# Fitting a nanobody to ribonuclease VapC

This site on ribonuclease VapC from Alphaproteobacteria posed a problem of mixed chemistry. Its helices displayed aromatic and aliphatic side chains beside charged ones, so a binder had to cover oily surface while accommodating groups that prefer water.

Target sequence: MIVDTNVLVRAWSGDDERQALQARSQITAAERVFVSNTALCEFVWVARQIYRQKRVDIAQAIRLLIADERIIVDRPAIEEGLAFLDAGGDFADGVIEFEGRKLGGDTFVTFDKRAASIIRAKGRECVLLSAD

Starting nanobody: EVQLVESGGGLVQPGRSLTLSCAASGSISDSYFVGWYRQAPGKQRELVAAIWHDMIYYADSVKGRFTISRDNAKNSIYLQMNSLRPEDTALYYCARNAEPMSDKYYWGQGTQVTVSS

All structures and outcomes here were computed, not measured. Residues are numbered sequentially along each chain. Each trial changed the binder and compared it with the baseline, the best design so far, and only improvements were carried forward.

## The binding loops against the helices

The first trial changed phenylalanine 33 to tryptophan in CDR1, where the phenyl ring lay against target Trp45 and Ile50. With this change, the binder was predicted to hold the target less firmly. No reliable pose emerged, and the double ring may have been too bulky for the space.

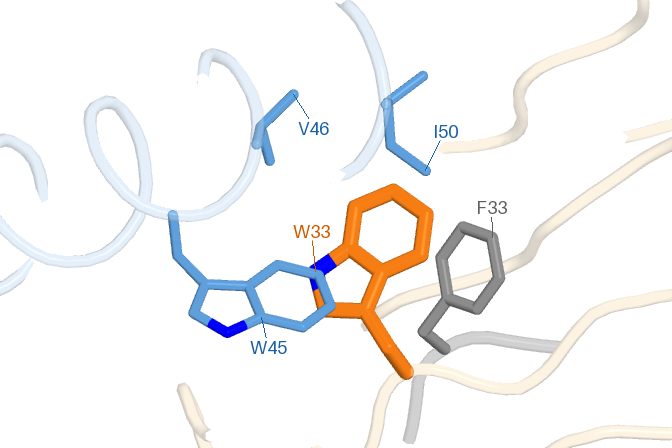
Phenylalanine 33 to tryptophan, with the old side chain gray, the new one orange, and target Trp45, Val46 and Ile50 blue. Throughout, dashed lines are the polar contacts of just the one model drawn; some don't hold up in repeat predictions, and the text doesn't count them.

Next came methionine 55 to asparagine in CDR2, replacing a side chain that covered target Asn6, Val9 and Val46. The prediction was a worse binder. Its placement was uncertain, but a short, polar amide would plausibly make a poor partner for valines.

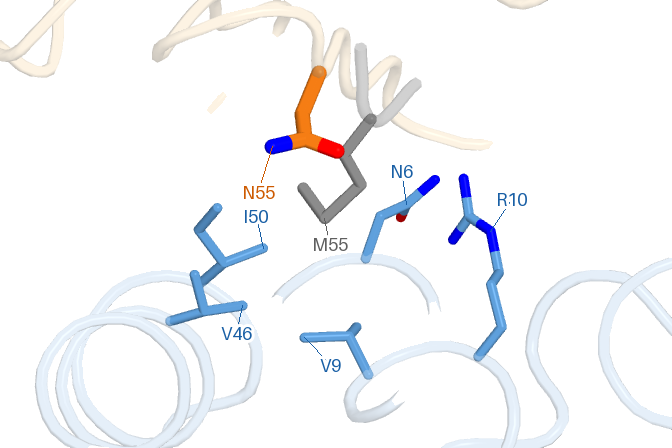
Methionine 55 to asparagine, near target Asn6, Val9 and Val46.

In CDR3, aspartate 103 to threonine altered a residue that only grazed target Trp45 and Gln49. This variant was expected to stick worse than the baseline. It had no dependable pose, and the aspartate's faint contacts did not explain the loss.

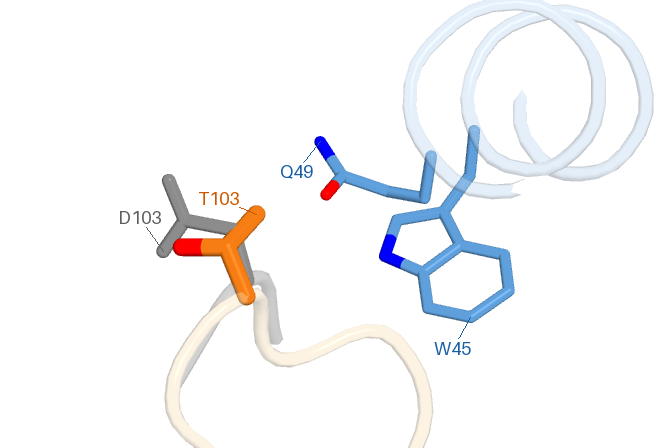
Aspartate 103 to threonine, beside target Trp45 and Gln49.

Aspartate 103 to threonine was then combined with asparagine 97 to methionine and serine 102 to isoleucine. All three original residues brushed target Trp45. The modelled binder held the target far less firmly and found no clear position. Larger, oily side chains may have disturbed the loop's shape, though neither addition was tested alone.

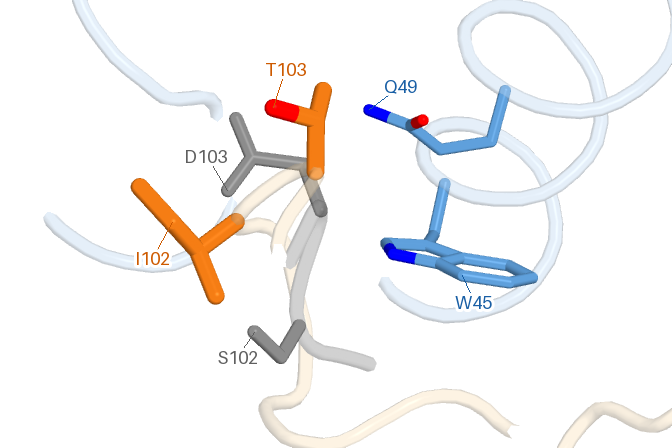
Aspartate 103 to threonine and serine 102 to isoleucine, overlaid on the baseline pose near target Trp45 and Gln49.

Methionine 55 to isoleucine revisited the contact with target Asn6, Val9 and Val46. Predicted binding was about the same. Isoleucine kept Asn6 and Val9 but lost Val46. Set against the asparagine result, this suggested that nonpolar character mattered more here than full reach.

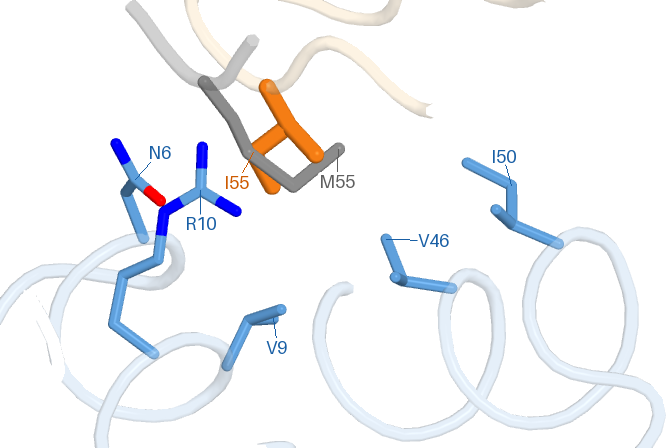
Methionine 55 to isoleucine, near target Asn6, Val9 and Val46.

## The aromatic contacts

Tyrosine 57 to tryptophan came with serine 102 to valine. The tyrosine had rested on target Ile50 and Tyr51, while the serine skimmed Trp45. The variant was predicted to stick worse than the baseline, and its pose was unresolved. Either the wider ring or the branched valine could have spoiled the fit.

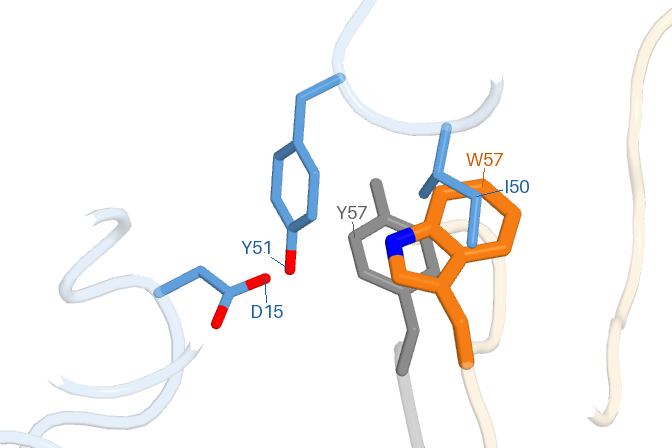
Tyrosine 57 to tryptophan, with target Asp15, Ile50 and Tyr51.

Tryptophan 52 to tyrosine replaced a ring lying against target Thr5, Glu42 and Val46. In the model, the binder held the target about as firmly. The tyrosine hydrogen-bonded to target Glu42 and touched Trp45, Val46 and Ile50, while binder Asp103 gained a hydrogen bond to Trp45. Binder Asp54 escaped the like charge of target Asp4, but hydrogen bonds to target Arg10 and Asp15 disappeared. Gains and losses probably cancelled.

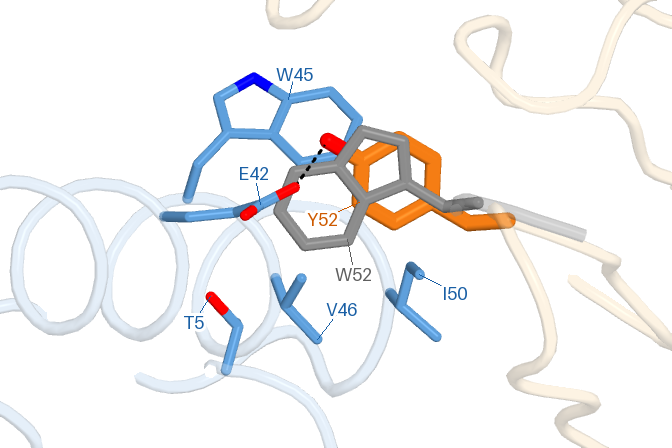
Tryptophan 52 to tyrosine, among target Thr5, Glu42, Trp45, Val46 and Ile50.

Phenylalanine 33 to tyrosine, methionine 55 to lysine and methionine 101 to valine were made together. The first two positions covered the target's nonpolar patches, and Met101 lay along target Cys41, Glu42 and Trp45. The computed result was a worse binder, with no trustworthy pose. Burying a lysine charge beside valines could have been costly, but the blame could not be assigned.

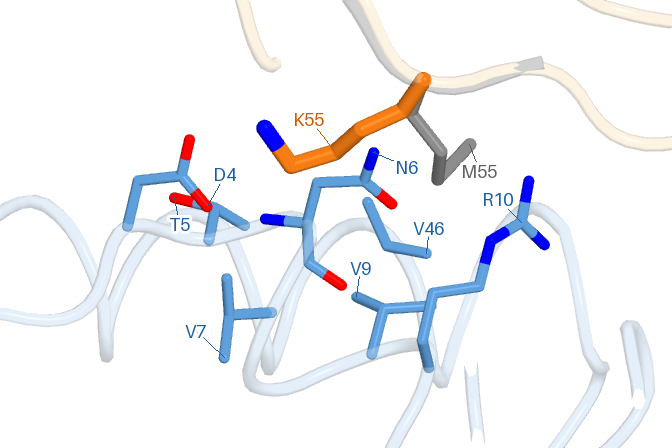
Methionine 55 to lysine, overlaid on the baseline pose near target Asn6, Val9, Arg10 and Val46.

## Charged and polar groups around the helix face

Histidine 53 to arginine lengthened a residue that scarcely reached target Glu42. The binder bearing it was predicted to stick better and became the baseline. Arginine formed a salt bridge with Glu42, and this pairing of opposite charges apparently outweighed the lost contact between binder Met101 and target Cys41.

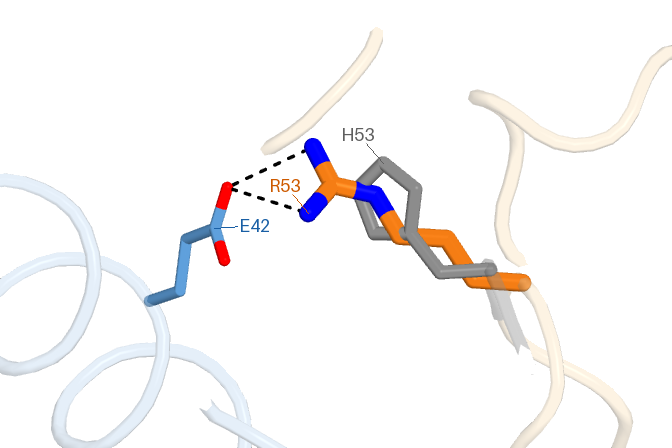
Histidine 53 to arginine, facing target Glu42.

The next trial changed tyrosine 57 to serine, serine 102 to phenylalanine and tyrosine 105 to phenylalanine. Tyr57 had covered target Ile50 and Tyr51, Ser102 made a backbone hydrogen bond to target Trp45, and Tyr105 hydrogen-bonded to target Gln49. The binder was predicted to hold on far less firmly and could not be placed reliably. Removing a ring, crowding the loop and deleting a hydroxyl may each have contributed.

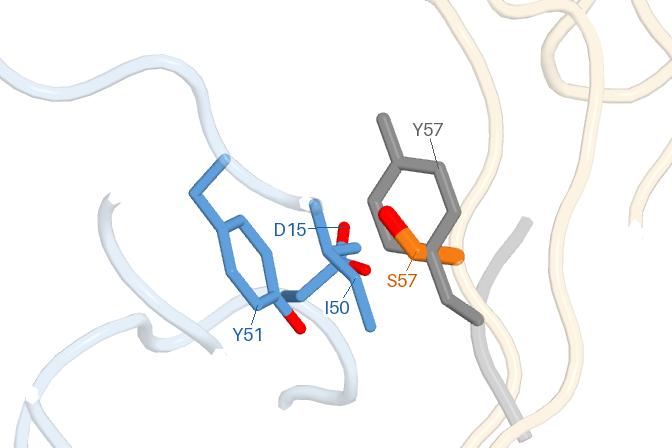
Tyrosine 57 to serine, with target Asp15, Ile50 and Tyr51.

Tyrosine 57 to phenylalanine and serine 102 to aspartate altered two of those same contacts, joined by aspartate 103 to arginine at the fringe of target Trp45 and Gln49. The prediction was a worse binder. Phe57 retained the ring contacts and added target Val46, but Asp102 lost the backbone hydrogen bond, and binder Met55 left Val46. Arg103 formed a salt bridge with target Asp90 while approaching target Arg55, so repulsion may have offset the attraction.

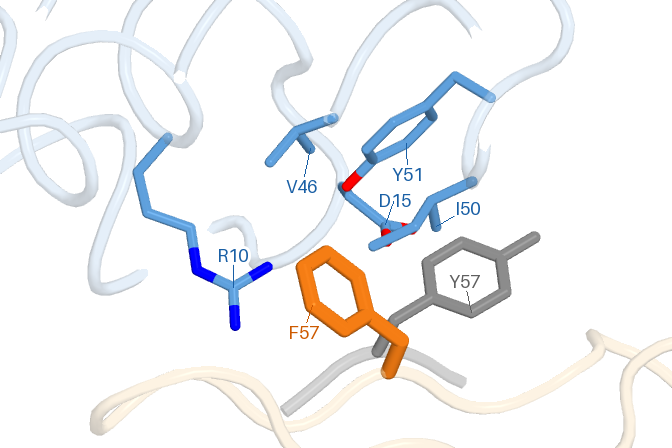
Tyrosine 57 to phenylalanine, near target Val46, Ile50 and Tyr51.

## CDR2 across the two helices

Tryptophan 52 to valine, methionine 55 to isoleucine and asparagine 97 to aspartate came next. The first two original residues shared target Val46, and the asparagine lightly touched target Trp45. This variant was expected to stick worse than the baseline. Val52 only grazed target Glu42, Ile55 shifted to Thr5 and Asn6, and Asp97 stayed peripheral. Thinner packing or the added charge could have been responsible.

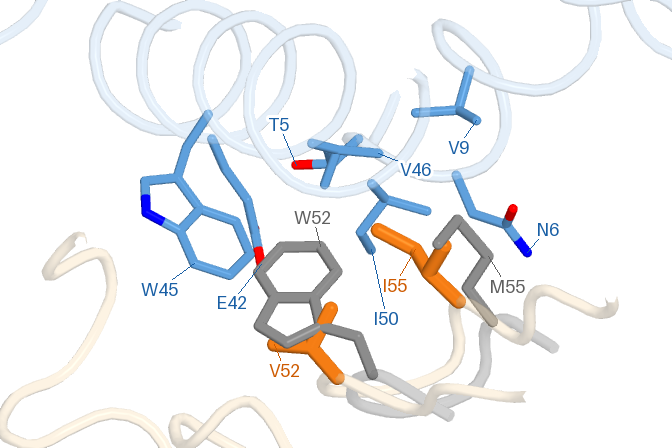
Methionine 55 to isoleucine and tryptophan 52 to valine, near target Thr5, Asn6, Glu42 and Val46.

Tryptophan 52 to valine was then made alone, removing the ring from target Thr5, Glu42 and Val46. The modelled binder held the target about as firmly. Valine made little contact, but binder Asp54 gained packing and a backbone hydrogen bond with target Asn6, and binder Met101 regained Cys41, perhaps in compensation. Valine alone therefore did not account for the preceding loss.

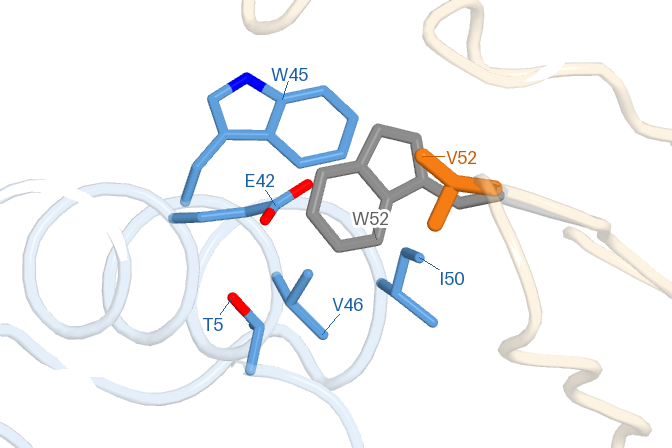
Tryptophan 52 to valine, among target Thr5, Glu42, Val46 and Ile50.

Aspartate 54 to threonine, tyrosine 57 to serine and methionine 101 to tyrosine replaced, respectively, a charge near target Asp4, the ring on Ile50 and Tyr51, and the chain along Glu42 and Trp45. The prediction was a far worse binder, without a credible pose. Any relief from repulsion was probably overwhelmed by disrupted packing.

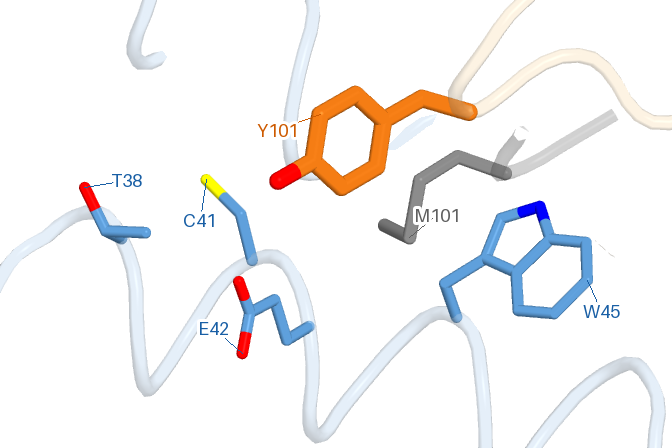
Methionine 101 to tyrosine, beside target Thr38, Cys41, Glu42 and Trp45.

Arginine 53 to lysine and methionine 55 to isoleucine altered the salt bridge to target Glu42 and the cover over Asn6, Val9 and Val46. The binder bearing both was predicted to stick better and became the baseline. Lysine preserved the bridge, while isoleucine lay against Asn6 alone. Since isoleucine had earlier been neutral, lysine seemed the likelier contributor, but no variant isolated it.

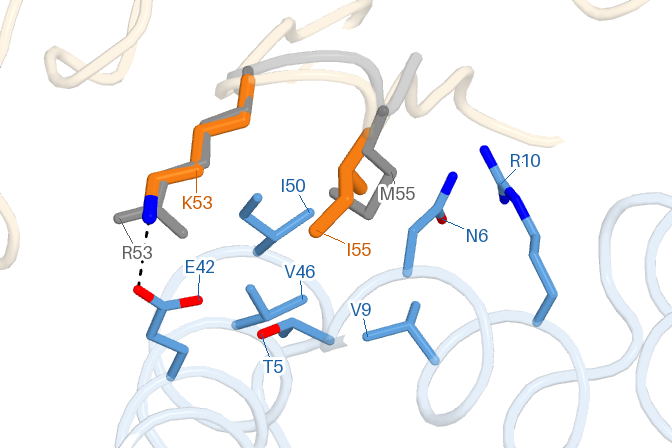
Methionine 55 to isoleucine and arginine 53 to lysine, with target Asn6, Val9, Glu42 and Val46.

## The patch around target Trp45 and Ile50

Phenylalanine 33 to leucine, tryptophan 52 to valine and asparagine 97 to threonine all replaced neighbours of target Trp45, the asparagine a distant one. The binder was predicted to hold the target about as firmly. Leu33 kept target Trp45 and Ile50, Val52 retained only Trp45, and Thr97 remained marginal. Aliphatic side chains apparently could serve this patch too.

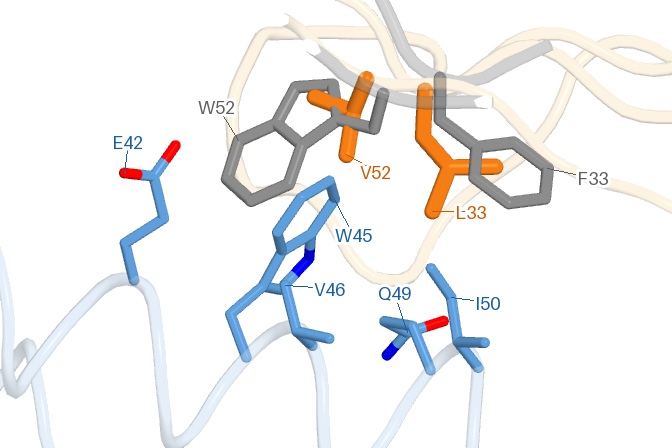
Phenylalanine 33 to leucine and tryptophan 52 to valine, near target Glu42, Trp45, Val46 and Ile50.

Phenylalanine 33 to leucine and asparagine 97 to threonine, both beside target Trp45, were next combined with isoleucine 55 to methionine, replacing a side chain confined to target Asn6. The prediction was a better binder, which became the baseline. Methionine again reached target Val9 and Val46, Leu33 covered Trp45 and Ile50, and Thr97 brushed Trp45. Broader nonpolar coverage may have helped, although the changes were not separated.

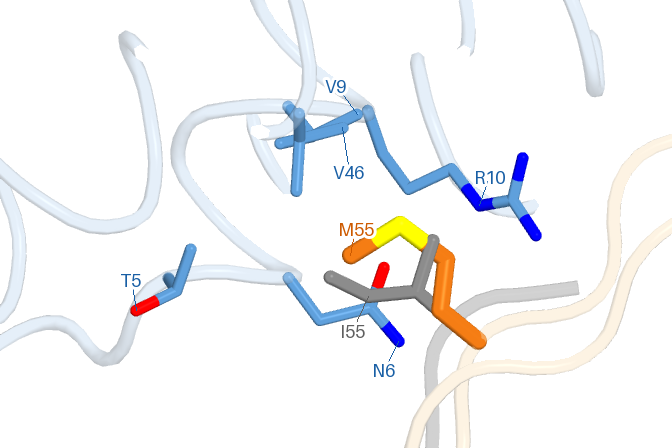
Isoleucine 55 to methionine, near target Asn6, Val9 and Val46.

Methionine 55 to isoleucine, tyrosine 57 to histidine and methionine 101 to glycine replaced residues covering target Val46, Ile50 and Trp45, respectively, along with their neighbours. This variant was expected to stick worse than the baseline. Ile55 and His57 preserved the packing partners, and histidine added a hydrogen bond to target Asp15. Gly101 kept the backbone hydrogen bond but had no side chain to lay against target Glu42 and Trp45, a plausible cause of the loss.

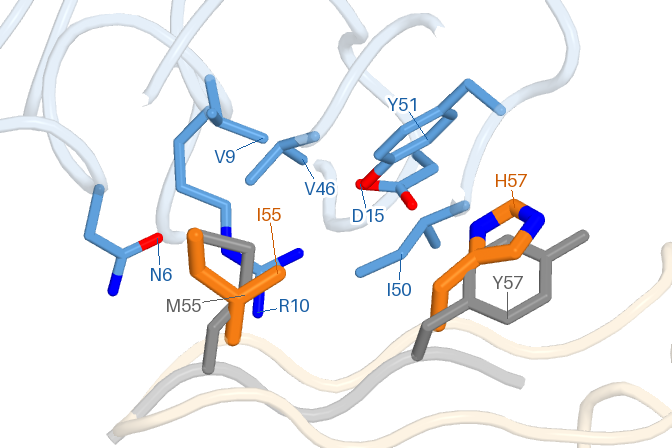
Methionine 55 to isoleucine and tyrosine 57 to histidine, with target Val9, Asp15, Val46, Ile50 and Tyr51.

## The interface as a whole

The best design differed from the start by phenylalanine 33 to leucine, histidine 53 to lysine and asparagine 97 to threonine. It was predicted to bind far better, with moderate confidence in its modelled interface.

Final nanobody: EVQLVESGGGLVQPGRSLTLSCAASGSISDSYLVGWYRQAPGKQRELVAAIWKDMIYYADSVKGRFTISRDNAKNSIYLQMNSLRPEDTALYYCARTAEPMSDKYYWGQGTQVTVSS

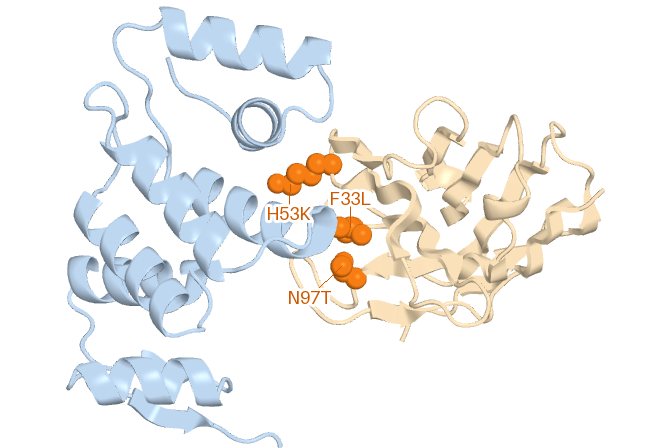
The final complex, with the target pale blue, the binder pale orange and side chains that differ from the start as orange spheres.

The predictions favored nonpolar cover for the target's helices: binder Leu33 over Trp45 and Ile50, Met55 over Val9 and Val46, Tyr57 against Ile50 and Tyr51, and Met101 along Glu42 and Trp45. They also favored a positive side chain at binder position 53 to pair with target Glu42. Hydrogen bonds from CDR3 to target Trp45 and Gln49, and from binder Ile56 and Lys63 to target Arg10 and Asp15, completed the interface.

Binder position 52 tolerated tyrosine or valine, and position 55 accepted isoleucine. The predictions disfavored tryptophan at 33, asparagine at 55 and threonine at 103. On the weaker evidence of combined changes, they also argued against removing the ring at 57, replacing Met101 or enlarging Ser102.